The target was a Toprim domain-containing protein from the TACK group of archaea, and the chain used may represent a single domain of it.

Target sequence: MIYERDEIALKIREFIESLNQESKGGAIVIVEGKKDAIALRRVDFRGEILIYNNFKGIINFVDYVSRRGRKVILLLDRDRKGRELTSKILKKFELLCPHDSLYYKKRFVKITHGKLMCIENLSTYNLPFIES

Starting sequence of the 65-residue, three-helix minibinder: NEEEFIELVIRFMKKFKDDPNKQRGLYAYIAIIAGMDEEERKEAIEEAIKELKVYLEKEEEEESQ

Predicted complex (target, then binder):
């Protein structure tokens, strides 16, 4: 019991250290809402955070992100249907644009699989564990 | 409506295939809505369909001239 909580806290600290290194390299961390951003600051993430809910619509968001030209790290929990949606899009993208899809598929998988495990833990606890 | 959204995403990616920054922006949006709960995601998809249709129709008209 105690060792499990200590192990989770260590994994969270390691994950946040990794995010801070990515941010020093120029990455922007994107979260859905303000509560997510507050939670990240509480666990000592010091990099730039972009809050999706501050944007009005998909085009304004896409334009803002595209103008920055920087690596983005998406800190989001995905359920099964969300994973199915992204898989369908990636599959169709590969059929239409094979060269480009391989590049973006690789980045998407790296961001979501490695970091998503840590993000799912944060989302699962709804940040009360991290609030401490 | 999900299939319509996917078709519009593909049209966007194809239209802007030489603009990787715009592609990155759309990928970021897709990942965000995939992280929403089902009800929020359905609402976001409906709004995105409306915006993408208007946006892409305008871009295609300008291209046709």
């Amino acid at each position: 019991m105690i060792y499990e909580r200590d192990e989770i806290a260590l994994k969270i600290r390691e994950f946040i250290e990794s995010l801070n290194q990515e941010s020093k390299g120029g990455a922007i961390v994107i979260v859905e809402g303000k509560k997510d951003a507050i939670a990240l600051r509480r666990v000592d993430f010091r990099g730039e955070i972009l809050i999706y809910n501050n944007f009005k619509g998909i085009i304004n968001f896409v334009d803002y992100v595209s103008r920055r030209g920087r690596k983005v790290i998406l800190l989001l929990d995905r359920d099964r249907k969300g994973r199915e949606l992204t898989s369908k899009i990636l599959k169709k993208f590969e059929l239409l644009c094979p060269h480009d899809s391989l590049y973006y598929k690789k980045r998407f998988v790296k961001i979501t699989h490695g970091k998503l495990m840590c993000i799912e833990n944060l989302s699962t606890y709804n940040l009360p564990f991290i609030e401490s | 409506n999900e299939e319509e959204f996917i078709e519009l995403v593909i049209r966007f990616m194809k239209k802007f295939k030489d603009d990787p920054n715009k592609q990155r922006g759309l990928y970021a949006y897709i990942a965000i809505i995939a992280g929403m709960d089902e009800e929020e995601r359905k609402e976001a998809i409906e709004e995105a369909i409306k915006e993408l249709k208007v946006y892409l129709e305008k871009e295609e008209e300008e291209e046709s001239q």

The site was largely hydrophobic. Target I58, F61 and V62 formed one helical surface and target L85, I89 and F93 another, with V72, L74 and L76 on a strand and loop of the target nearby. All structures and binding effects described here were computed, and none is an experimental finding. Every substitution was made in the binder, and each mutant was compared with the parent sequence, the best design up to that point.

The first mutant combined E3Q and L52Y. Binder E3 had only grazed target K92, while L52, in helix 3, rested on target I58. According to the prediction, the mutant bound far worse than the parent sequence. It could not be placed reliably on the target, so crowding by the larger tyrosine remained a conjecture.

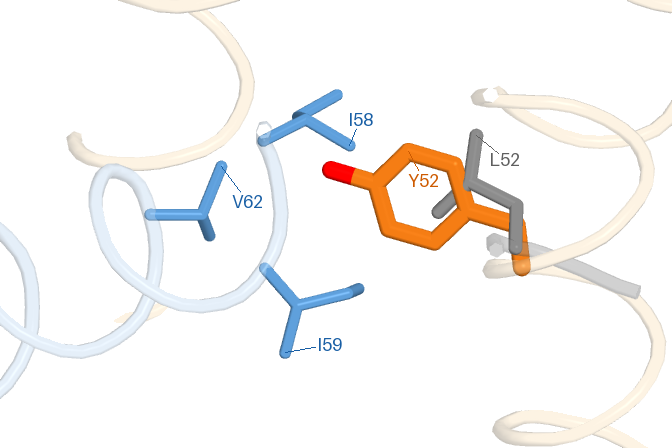
L52Y beside target I58, I59 and V62, with the old side chain gray, the new one orange and the target's residues blue. Dashes in these pictures mark polar contacts in a single prediction; the text counts only contacts that most of the models share.

K17A and P20R replaced a loop lysine that brushed target D100 and a proline whose backbone hydrogen-bonded to target Y104. When assessed, this binder was predicted to perform much like the parent sequence, which was retained. Neither new residue held a lasting contact, suggesting that the old interactions had contributed little.

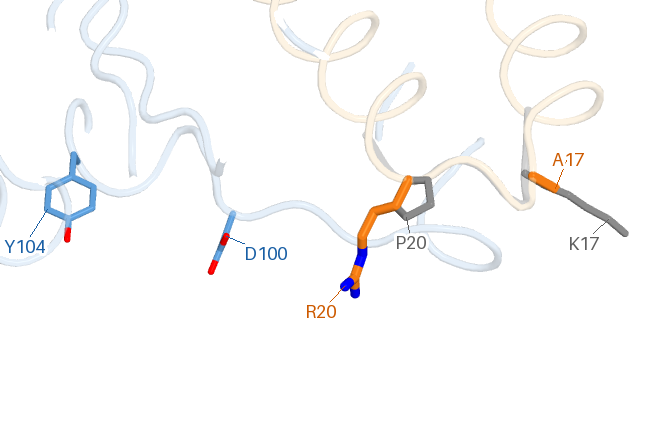
P20R and K17A with target D100 and Y104.

E3Y, again near target K92, was paired with E51Y. Binder E51 had lain against target G57 and I58 and hydrogen-bonded to the backbone of target I58 and I59. Predicted affinity went sharply down, and no dependable pose emerged. A carboxylate suits the exposed amides at the start of a helix, and tyrosine probably could not fill that role.

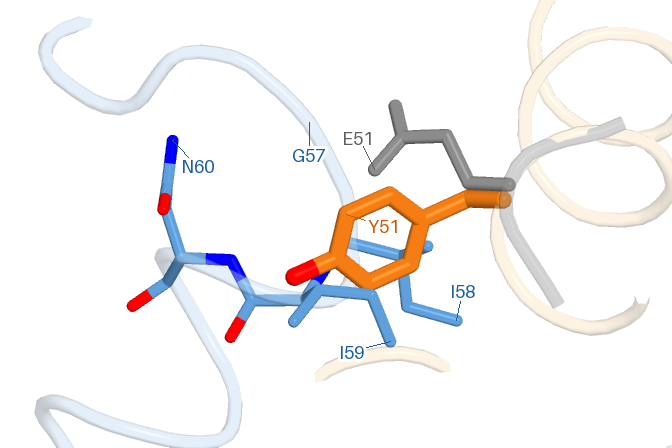
E51Y, laid onto the earlier design's pose, with target G57, I58, I59 and N60.

F5W enlarged a residue that skimmed target L85 and I89, and L52T shortened the leucine on target I58. The mutant was predicted to bind worse than the parent sequence. Its placement was uncertain, although two setbacks involving binder L52 hinted that leucine fitted there.

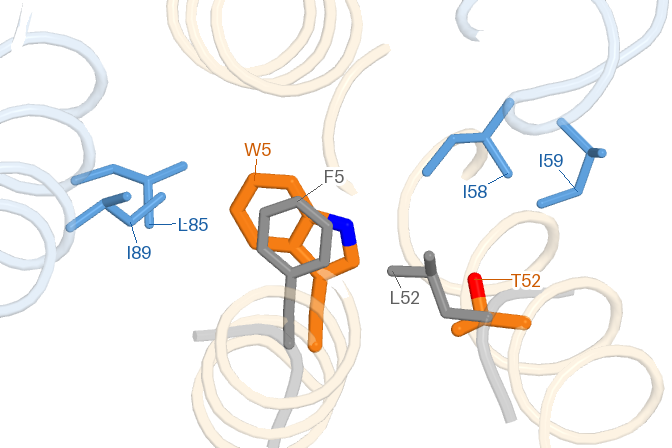
F5W and L52T with target I58, I59, L85 and I89.

L26E and M36Q changed a leucine lying on target I58 and V62 and a methionine against target Y52. In the calculation, this binder badly underperformed the parent sequence. No trustworthy pose was available, but burying a glutamate among nonpolar side chains was a plausible cost.

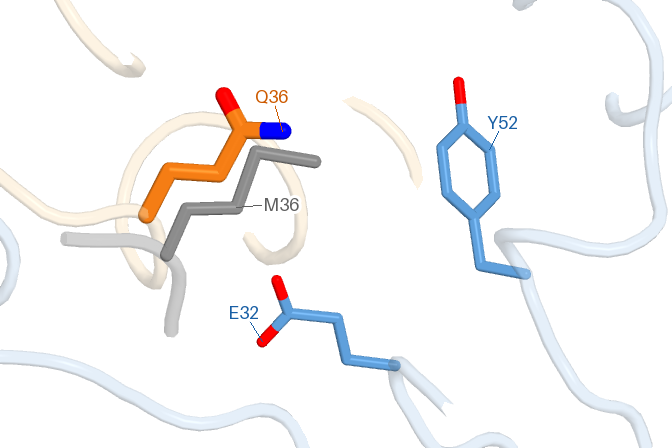
M36Q with target E32 and Y52.

F5N, at the fringe of target L85 and I89, accompanied Y27R, whose tyrosine had leaned on target Y104. Predicted affinity stayed about level, and neither substitution was kept. Binder N5 made no stable contact, R27 reached target L90, and binder E2 lost its salt bridge to target K88. New contacts from binder R24 may have offset the losses.

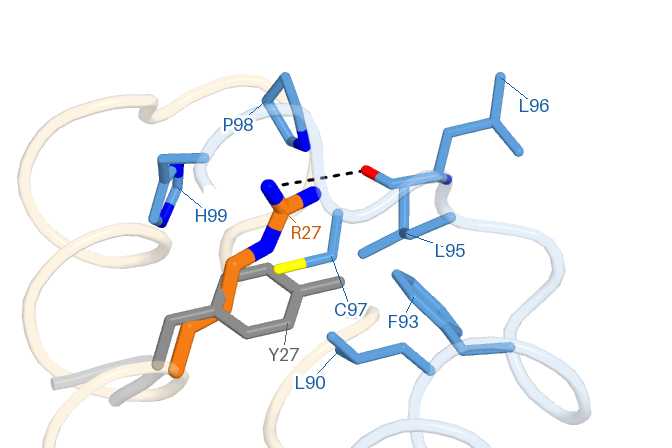
Y27R with target L90, F93, L96 and H99.

F5I and V9M altered two helix 1 residues that lightly touched target I89. The model had this mutant binding worse than the parent sequence. Binder M9 settled against target I89, while I5 found no steady partner. These contacts did not explain the decline.

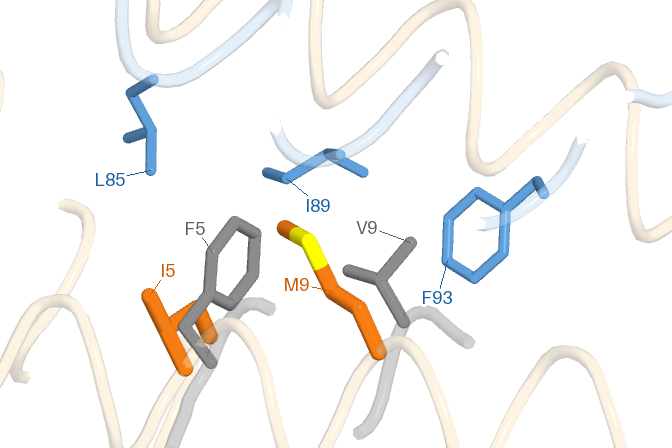
V9M and F5I with target L85, I89 and F93.

I10A trimmed a residue resting on target K92, F93 and L96, and A34G one against target R78 and G82. Computed performance resembled that of the parent sequence, which stayed in place. Binder A10 kept only target F93, and G34 made glancing contacts, so neither original side chain appeared essential.

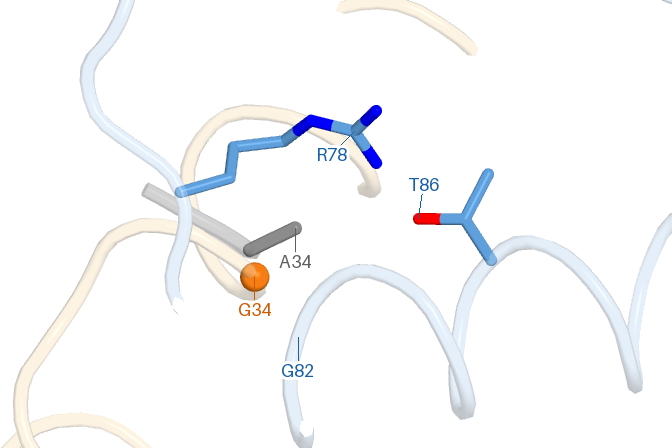
A34G with target R78, G82 and T86.

K22M and G25A both lay in helix 2. Binder K22 had formed a salt bridge with target D63 and touched target S66, while G25 scarcely reached target F61, V62 and V65. Predicted affinity went up, and this mutant became the parent sequence. M22 now lay on target V62 and S66, and A25 on target V62, V65 and S66. The added nonpolar packing apparently outweighed the lost salt bridge, and alanine may also have steadied the helix, though the two substitutions were never separated.

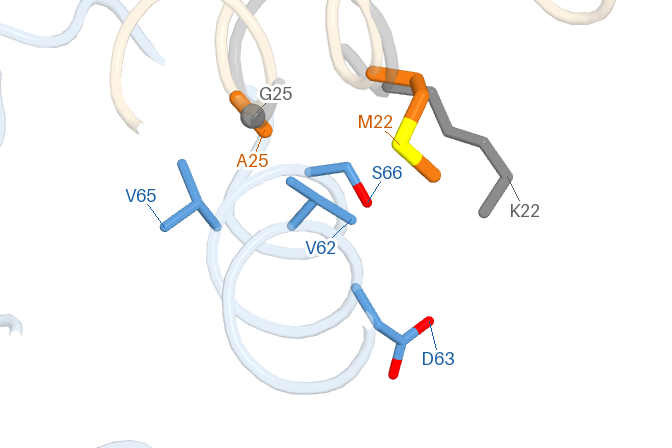
G25A and K22M with target V62, D63, V65 and S66.

E2F and I30H came next. Binder E2 had touched target L85 and paired with target K88, and binder I30 sat on target T86 and I89. The prediction was for far worse binding than the parent sequence. F2 held no persistent contact, while H30 kept the isoleucine's neighbours, where a polar ring probably fitted poorly.

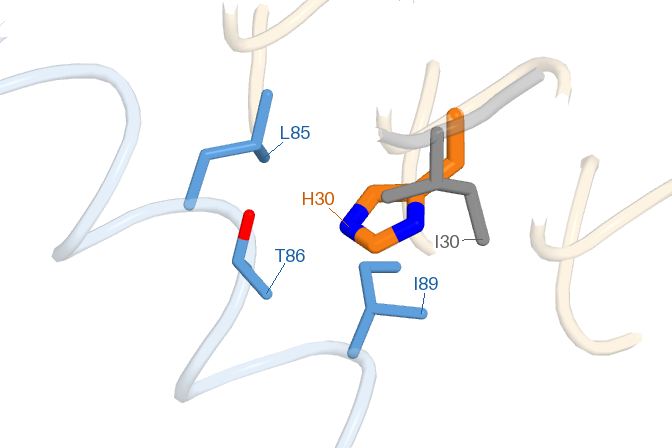
I30H with target L85, T86 and I89.

A31Q lengthened a residue only just touching target L74, L76 and L102, and E40K reversed a negative charge close to target E32. This binder was predicted to outperform the parent sequence by a wide margin and replaced it. Q31 packed against target L74 and L102, whereas K40 merely brushed target E32. Better filling of space, relief of charge repulsion, or both could have accounted for the gain.

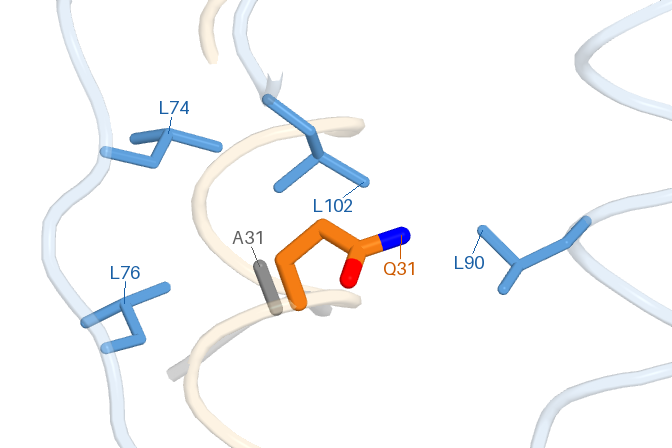
A31Q with target L74, L76, L90 and L102.

R24M and A48S changed residues that rested on target V72 and I58, respectively. Computed affinity fell. Both contacts survived, and M24 added target R70, so the cause was unclear. A hydroxyl beside the nonpolar target I58 may have been unfavorable, as may the loss of arginine.

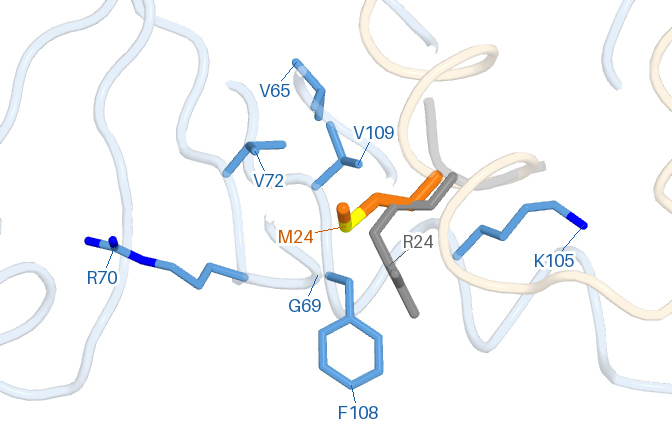
R24M with target V65, R70, V72 and F108.

Y27M and Y29F replaced two tyrosines of helix 2. By now binder Y27 nestled among target L74, L90, F93, H99 and L102, and Y29 met target Y52, I58 and F61. According to the model, the mutant bound far worse than the parent sequence. M27 retained only target L90, while F29 kept its partners. Lost packing at position 27 was a likely cause, although the missing hydroxyl at 29 could also have mattered.

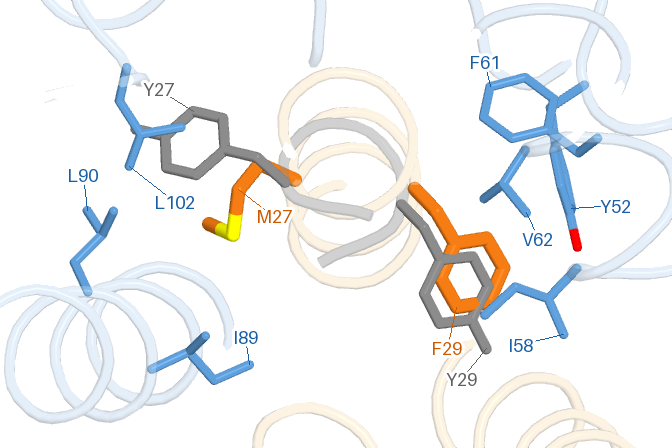
Y27M and Y29F with target Y52, I58, F61, L90 and L102.

E2K and Q31R placed positive charges where glutamate had touched target L85 and glutamine had touched target L74 and L102. On assessment, predicted performance fell far below that of the parent sequence. Those contacts persisted and R31 added target L90, but binder E38 lost its salt bridge to target K81. A full charge among leucines may have cost much more to bury than a neutral amide.

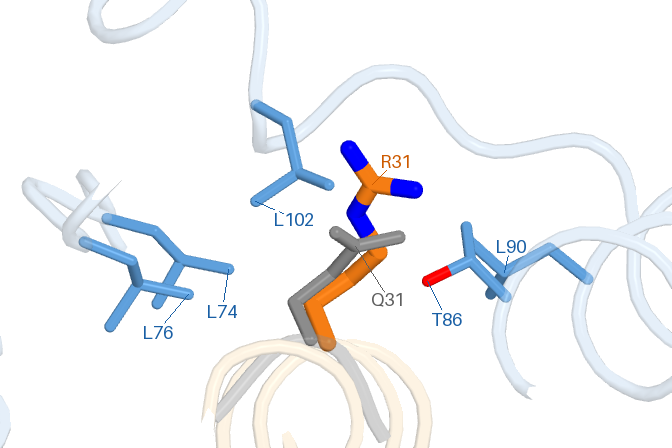
Q31R with target L74, L76, L90 and L102.

R24K and Y27K exchanged the arginine on target V72 and the tyrosine in the pocket around target L90. Expected affinity dropped steeply. K24 only grazed target R70, and K27 lay against target F93 and C97, away from the leucines. Lysine probably could not replace the ring's packing. Arginine had been tolerated here earlier, but in a design whose Y27 had not yet occupied this pocket.

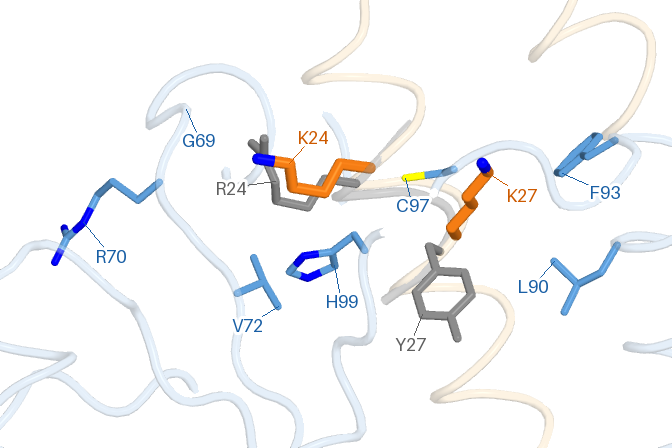
Y27K and R24K with target R70, V72, L90, F93 and C97.

R24M and Y27M put methionine at the same positions, facing target V72 and the pocket around target L90. This mutant was predicted to bind worse than the parent sequence. M24 touched target R70, V72 and R107, and M27 touched target L90 and Y104, again leaving most of the pocket. The decline was milder than when Y27M accompanied Y29F, suggesting that Y29F had carried a cost of its own.

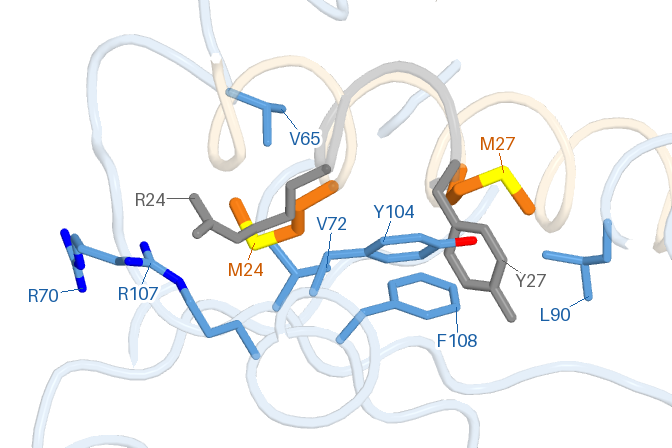
Y27M and R24M with target R70, V72, L90, Y104 and R107.

E2Y and I32W introduced aromatic rings where binder E2 met target L85 and binder I32 met target Y52, F61 and L76. The modelled binder greatly underperformed the parent sequence. Y2 stayed on target L85, W32 traded target L76 for target I30, and binder Y27 lost target L74 and L102. The bulky indole may have displaced helix 2, although a contribution from position 2 could not be excluded.

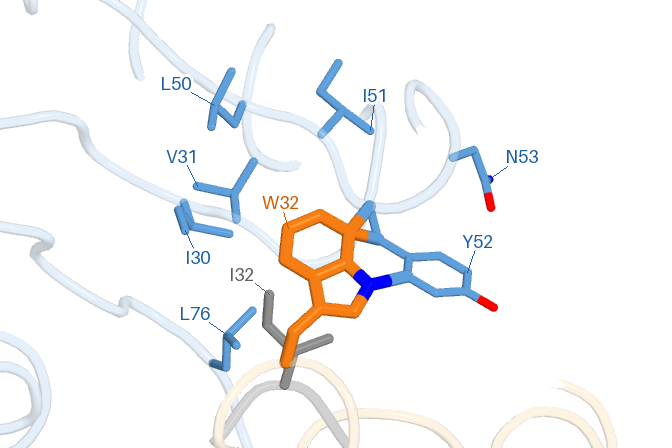
I32W with target I30, Y52 and L76.

Q23R and G35R replaced a glutamine in slight contact with target F93 and L96 and a glycine skirting target E32, D77 and D79. Predicted affinity went down. R23 had no steady partner, and R35 lay on target L76 and L102 without pairing with the nearby acids. Binder Y27 again lost target L74 and L102, so the long side chain at 35 perhaps disturbed the central packing.

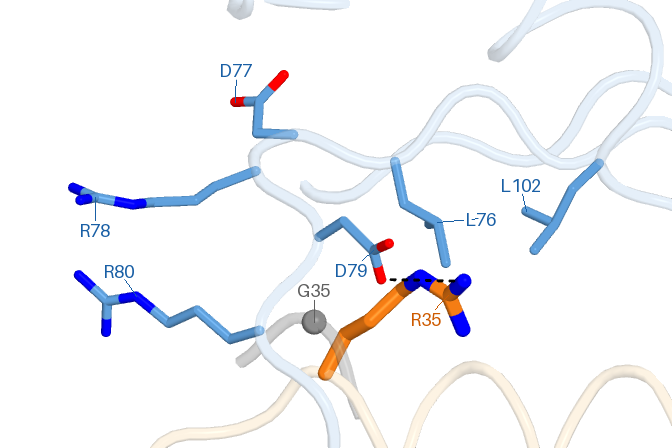
G35R with target L76, D77, D79 and L102.

The best design overall carried K22M, G25A, A31Q and E40K. It was predicted to bind far better than the starting design, and its interface was modelled with confidence.

Final sequence: NEEEFIELVIRFMKKFKDDPNMQRALYAYIQIIAGMDEEKRKEAIEEAIKELKVYLEKEEEEESQ

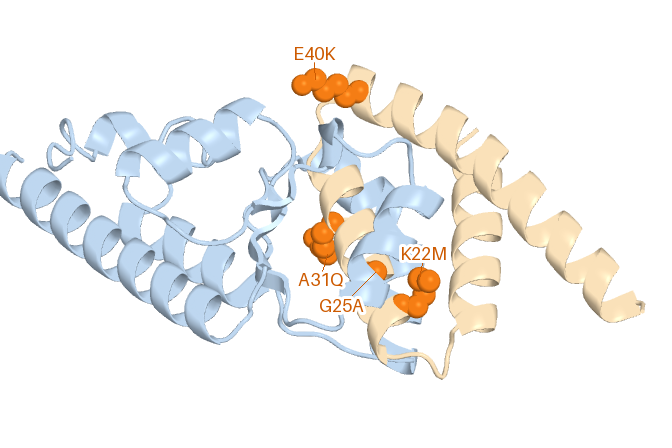
The final complex, with the target pale blue, the binder pale orange and the side chains that differ from the start shown as orange spheres.

The predictions favored a binder whose second helix carried the interface with closely fitting, mostly uncharged side chains. Methionine at 22 and alanine at 25 suited the surface around target V62 and S66, tyrosine at 27 filled the pocket around target L90, and glutamine at 31 reached target L74 and L102. They also favored keeping binder Y29 and the aliphatic L26, I30 and I32. In helix 3, the preferred design held E51 and L52 against target I58, paired E38 with target K81 and R41 with target D79, and had lysine in place of an acid near target E32.

Because substitutions came in pairs, these assignments remained inferences. Binder E2, for example, looked peripheral, yet every mutant that replaced it was predicted to bind far worse. With that caution, the predictions argued against burying charges in the hydrophobic core, forcing large rings into positions already well packed, and giving up the ring at 27 once it was seated or the backbone hydrogen bonding of E51.